Q: The target is a DUF721 domain-containing protein from Cytophagia: MYYRFDKEKASRRPGVTPLKEAIDQMLDRYKLRSRFDQSYVVAHWDKIMGSAIATRTKKVYIKDGILFLQIESAPLRNELFRAKSKIIELINREMGSALVEDVIFV

The starting binder is a nanobody: DVQLVESGGGLVQAGGSLRLSCAASGFTVGDYSMLWGRQAPGKGREWVSFIAGDDDYIAYASSVKGRFTISRDNAKNTLYLQMNNLKPEDTALYYCAKGRKGRPPSRGSWGQGTQVTVSS

A: All structures and binding effects here are predictions, not measurements, and may be mistaken.

Q: Numbering each chain sequentially, does the binder mutation Arg100Gly sacrifice binding strength?

A: Yes, predicted strength falls sharply. Arg100, in the binder's CDR3 loop, only grazes target Asp64, yet with glycine no reliable complex emerges. So light a contact doesn't explain the loss, though glycine may make the loop too flexible. The starting design remains the template, the best so far and the base for new mutations.

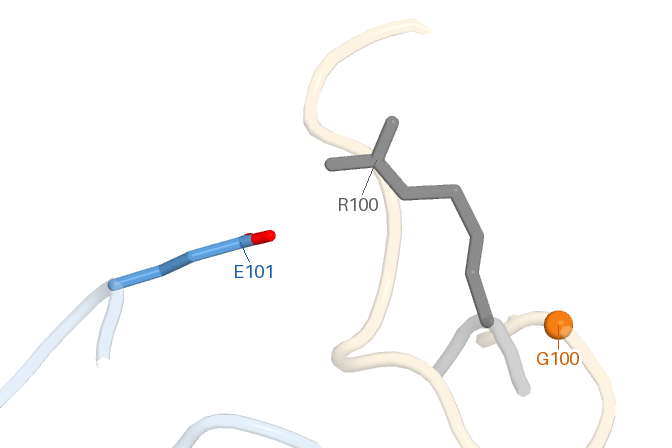
Arg100Gly near target Glu101, with the old side chain gray, the new residue orange and the target blue. Each close-up shows one of several predicted models, with close polar atoms joined by dashes; the description keeps to bonds found in a majority of the models.

Q: Is Asp31Ser/Tyr57Glu a gain-of-affinity change?

A: Yes, predicted affinity improves, and this becomes the template. Binder position 31, in CDR1, has no lasting target contact before or after. In CDR2, Tyr57 rests against target Tyr61 and Phe68, whereas Glu57 just brushes Tyr61 and Lys63.

Elsewhere, binder Ser62 gains a backbone-to-backbone hydrogen bond with target Phe105, and binder Arg100 a salt bridge with target Glu101. Hydrogen bonds from binder Asp55 to target Tyr61 and from binder Gly102 to target Asp64 disappear. The nanobody may be settling differently, but neither mutation can be credited alone.

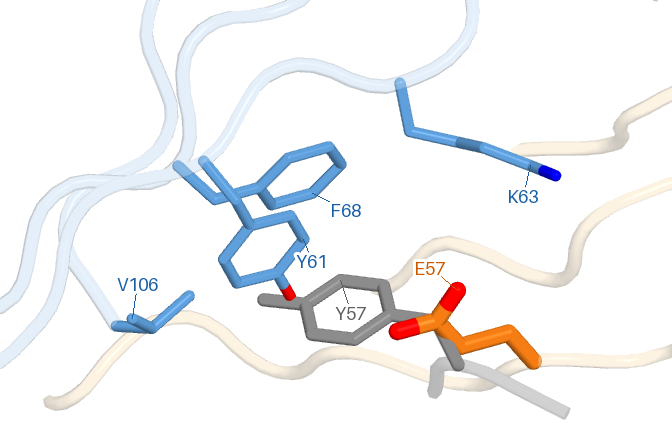
Tyr57Glu with target Tyr61, Lys63, Phe68 and Val106.

Q: Can the Arg103Asp design out-bind the template?

A: No, it is predicted to fall far short. Arg103 in CDR3 forms a salt bridge with target Glu101, and the aspartate design has no convincing placement. Putting a negative charge beside that glutamate probably causes repulsion.

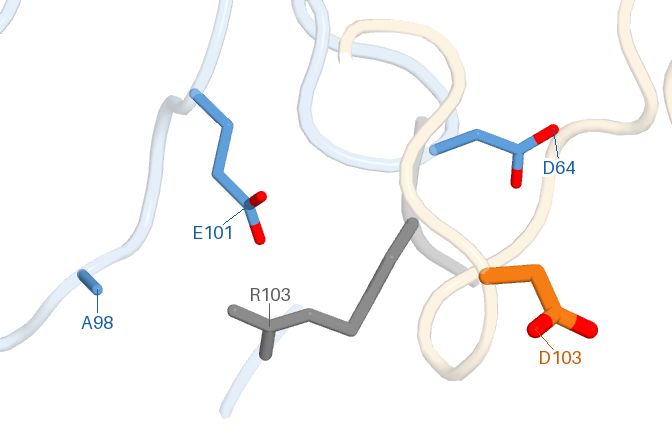
Arg103Asp laid onto the template's pose, near target Asp64, Ala98 and Glu101.

Q: Does Ser33Arg sacrifice binding strength?

A: Yes, a large loss is predicted. Ser33 in CDR1 hydrogen-bonds to target Asp64, and with arginine the binding arrangement becomes uncertain. Arginine's charge should suit an aspartate, so its bulk is the likelier problem.

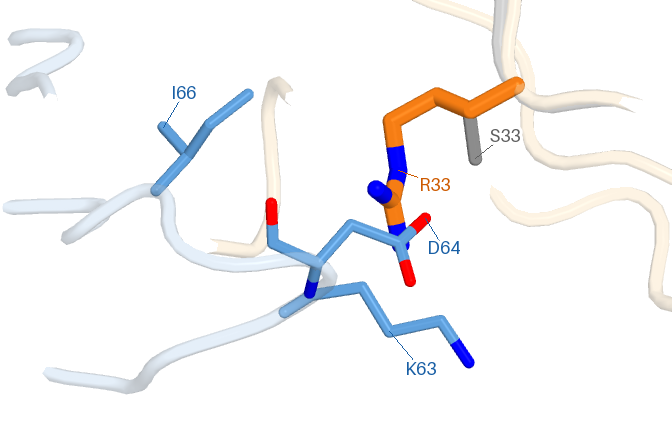
Ser33Arg overlaid on the template's pose, with target Lys63, Asp64 and Ile66.

Q: Is Ser33Asp a gain-of-affinity mutation?

A: No, it greatly reduces computed affinity, leaving no dependable bound structure. Aspartate is much smaller than arginine, but it can't replace serine's hydroxyl as a hydrogen-bond donor to target Asp64, and it may repel that residue.

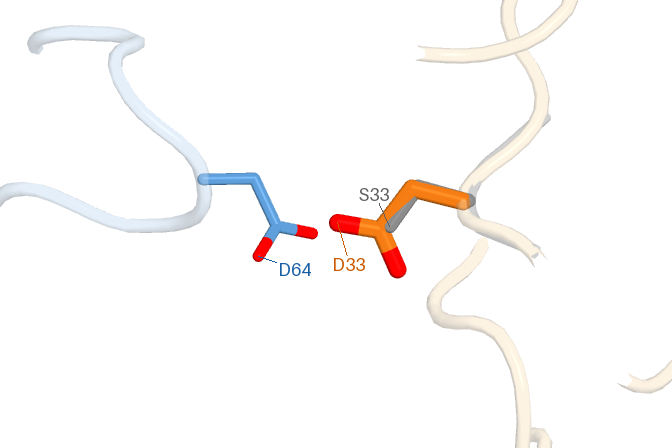
Ser33Asp on the template's pose, beside target Asp64.

Q: Can Gly102Thr/Pro104Lys out-bind the template?

A: No, it falls well short in the predictions. In CDR3, Gly102 lightly touches target Asp64 and Gly65, while Pro104 nestles against target Gly65, Ile66 and Glu101. The new design can't be placed reliably. Glycine permits unusual backbone angles and proline restricts them, so replacing both may reshape the loop, though their effects can't be separated.

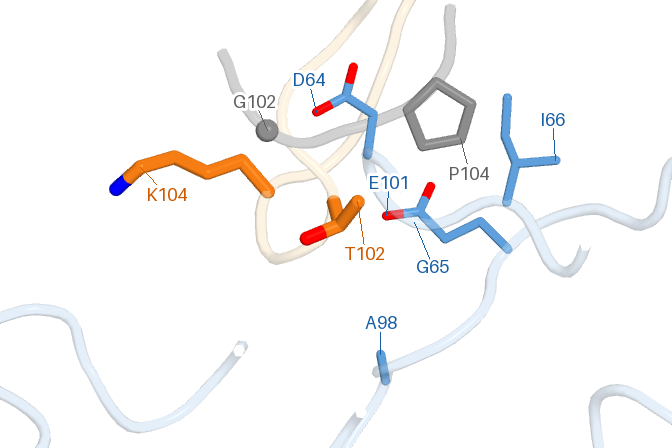
Gly102Thr/Pro104Lys on the template's pose, with target Asp64, Gly65, Ile66 and Glu101.

Q: Does Glu57Leu/Arg100Asn cost binding strength?

A: Yes, the expected cost is heavy. In the template, binder Glu57 skims target Tyr61 and Lys63, and binder Arg100 pairs with target Glu101. No clear binding mode remains after the change. Neutral asparagine can't keep that salt bridge, but leucine may contribute too.

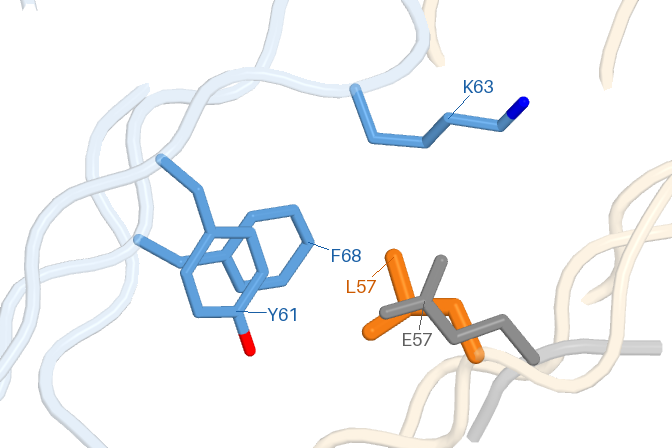
Glu57Leu with target Tyr61, Lys63 and Phe68.

Q: Is Arg103Tyr a gain-of-affinity mutation?

A: No, modelled affinity drops steeply. The binder gives up a salt bridge to target Glu101 and finds no trustworthy fit. A broad, rigid ring may be hard to accommodate at this point in CDR3.

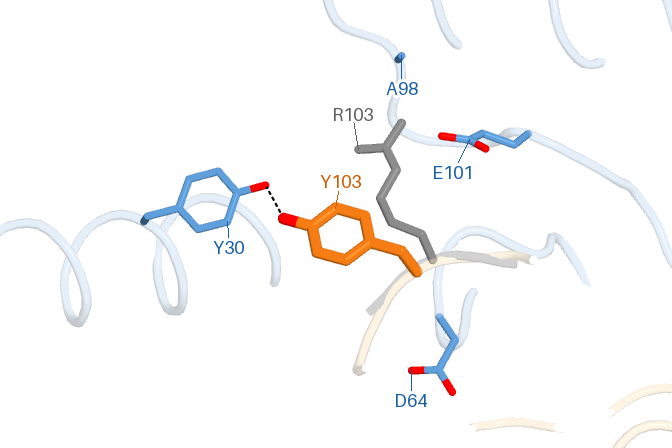
Arg103Tyr with target Tyr30, Asp64, Ala98 and Glu101.

Q: Can Glu57Ser/Arg100Asn out-bind the template?

A: No, it is predicted to trail badly, with no well-defined complex. The binder residues that brush target Tyr61 and Lys63 and pair with target Glu101 are again replaced. Small, polar serine fares like leucine at 57, which casts suspicion on the shared Arg100Asn without isolating it.

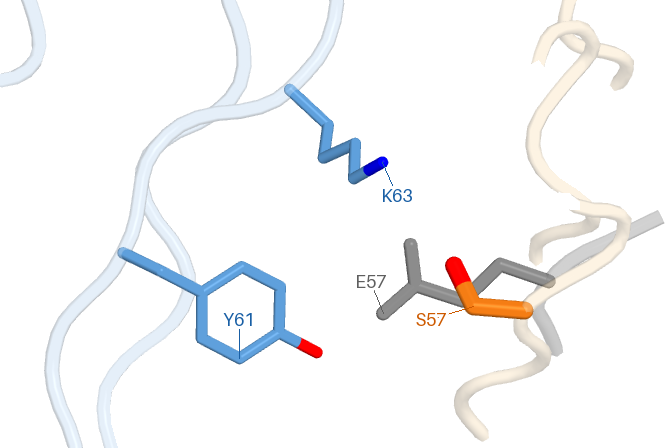
Glu57Ser with target Tyr61 and Lys63.

Q: Does Ser33Met/Ala59Ser sacrifice binding strength?

A: Yes, much of the predicted strength goes. Binder Ser33 hydrogen-bonds to target Asp64, and Ala59 in CDR2 sits against target Phe68; with both changed, the docking is uncertain. Methionine removes a hydroxyl from a polar contact, while serine adds one to a nonpolar contact. Either could be responsible.

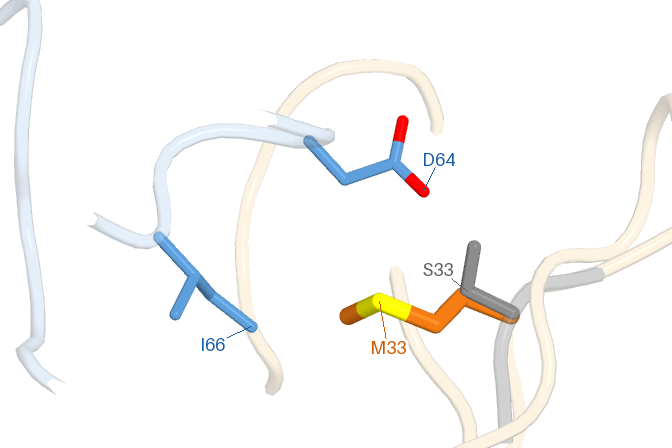
Ser33Met on the template's pose, near target Asp64 and Ile66.

Q: Does Arg103Leu bring a gain in affinity?

A: No, predicted affinity is about unchanged, so the template keeps arginine. The salt bridge is gone, and binder Leu103 only grazes target Asp64 and Glu101. That bridge therefore looks dispensable, and the losses with aspartate and tyrosine more likely reflect the charge or shape they introduce.

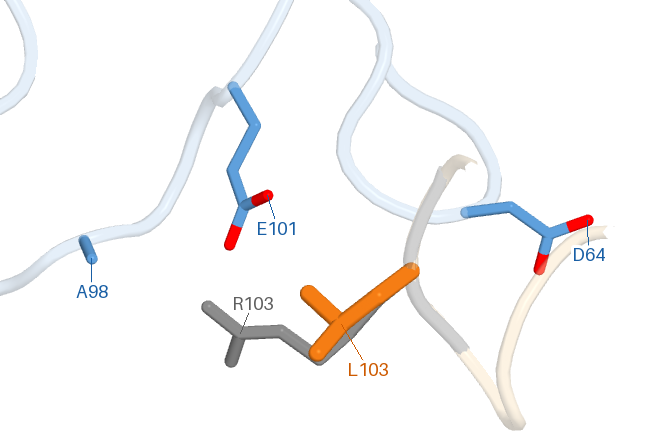
Arg103Leu with target Asp64, Ala98 and Glu101.

Q: Can the Leu35Pro design out-bind the template?

A: No, its computed binding is far weaker. Leu35, at the end of CDR1, makes glancing contact with target Ile66 and Ile104. Proline holds no stable contact, and binder Phe50 also loses its packing against target Lys63. Lacking a backbone amide hydrogen, proline may disturb the strand supporting this face of the nanobody.

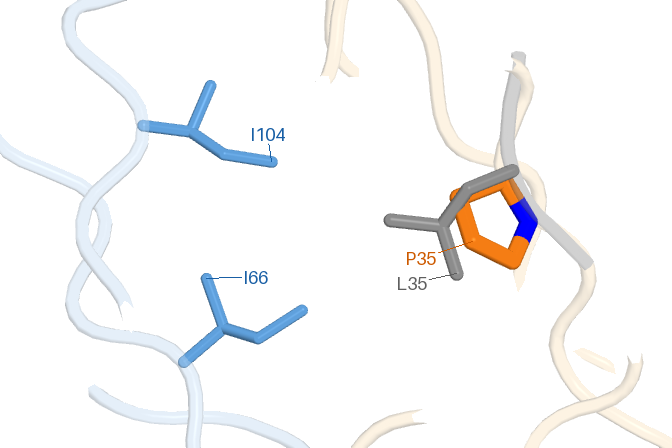
Leu35Pro with target Ile66 and Ile104.

Q: Does Arg100Ser sacrifice binding strength?

A: Yes, the predicted loss is severe. Serine can't form the salt bridge to target Glu101, and no credible complex results. Glycine is also costly in the starting design, which lacks that bridge, so this arginine may help organize CDR3 as well.

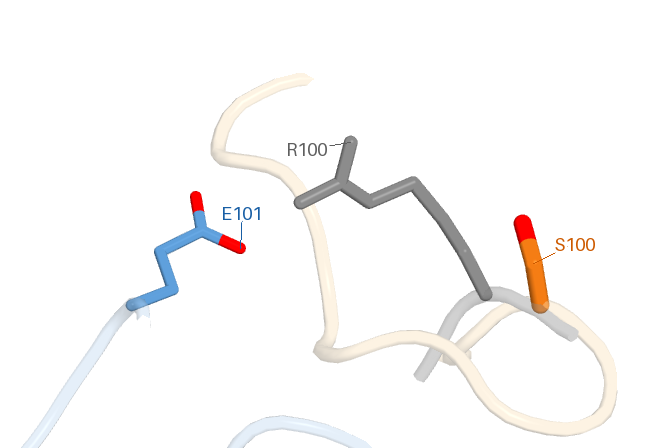
Arg100Ser near target Glu101.

Q: Is Ser33Arg/Arg103Lys a gain-of-affinity pair?

A: No, it sharply reduces expected affinity. Without a reliable placement, neither the hydrogen bond to target Asp64 nor the salt bridge to target Glu101 can be traced. Lysine preserves the charge at 103, and Ser33Arg is very damaging alone, so this says little about lysine.

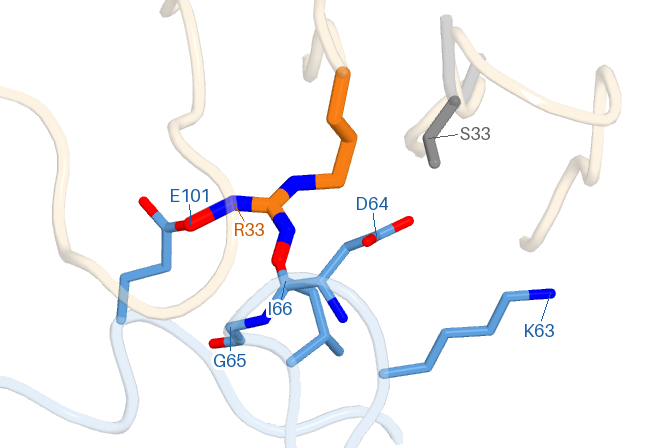
Ser33Arg with target Lys63, Asp64, Gly65, Ile66 and Glu101.

Q: Can the Phe50Tyr design out-bind the template?

A: Yes, it is predicted to, and it becomes the template. Phe50 in CDR2 lies against target Lys63, Asp64, Ile66 and Phe68. Tyrosine no longer leans on Lys63, but keeps the packing with Ile66 and Phe68 and adds a hydrogen bond to Asp64. A ring tipped with a hydroxyl seems to suit this hydrophobic patch with an acidic edge.

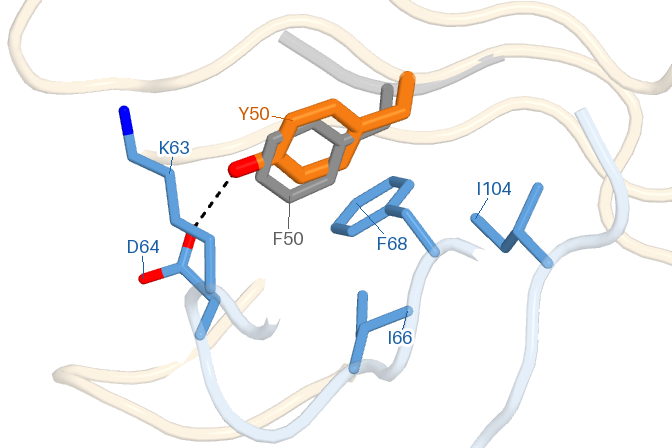
Phe50Tyr with target Lys63, Asp64, Ile66, Phe68 and Ile104.

Q: Does Asp55Phe/Pro104Asn give up binding strength?

A: Yes, a great deal in the predictions. Asp55 in CDR2 forms a salt bridge with target Lys63, and Pro104 in CDR3 fits against target Gly65, Ile66 and Glu101. The new design has no settled position on the target. Losing either the charge or proline's compact, rigid ring could account for that.

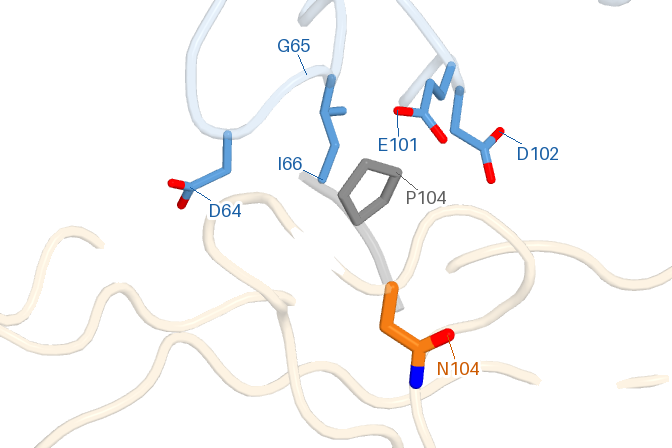
Pro104Asn on the template's pose, near target Gly65, Ile66 and Glu101.

Q: Which design is best overall?

A: The one carrying Asp31Ser/Phe50Tyr/Tyr57Glu. It is predicted to bind far better than the start, with moderate confidence in its interface: DVQLVESGGGLVQAGGSLRLSCAASGFTVGSYSMLWGRQAPGKGREWVSYIAGDDDEIAYASSVKGRFTISRDNAKNTLYLQMNNLKPEDTALYYCAKGRKGRPPSRGSWGQGTQVTVSS

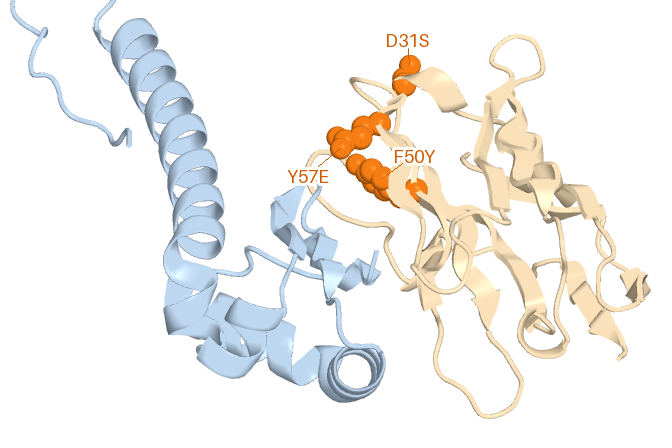
The whole final complex, target pale blue and binder pale orange, with the Asp31Ser/Phe50Tyr/Tyr57Glu side chains as orange spheres.

Q: What does this target want from a binder?

A: The predictions favor hydrophobic packing bordered by matched polar groups. Binder Tyr50 covers target Ile66 and Phe68, with binder Ala59 also against Phe68. Target Asp64 takes hydrogen bonds from that tyrosine and from the small Ser33. The binder's acidic Asp54, Asp55 and Glu57 all form salt bridges with target Lys63 in the final model, while its Arg100 and Arg103 pair with target Glu101. Binder Gly102 bonds backbone to backbone with target Gly65, where Pro104 also packs.

The framework contributes too, although no mutation tests it. Its Trp47 contacts target Asp102 and Ile104, its Glu46 meets Phe81, and its Ser62 hydrogen-bonds to Arg77 and Phe105.

The predictions favor keeping binder Arg100, whereas position 103 tolerates leucine but not aspartate or tyrosine. They disfavor long or acidic side chains at 33, proline at 35 and, on the evidence of paired mutations only, replacing Pro104.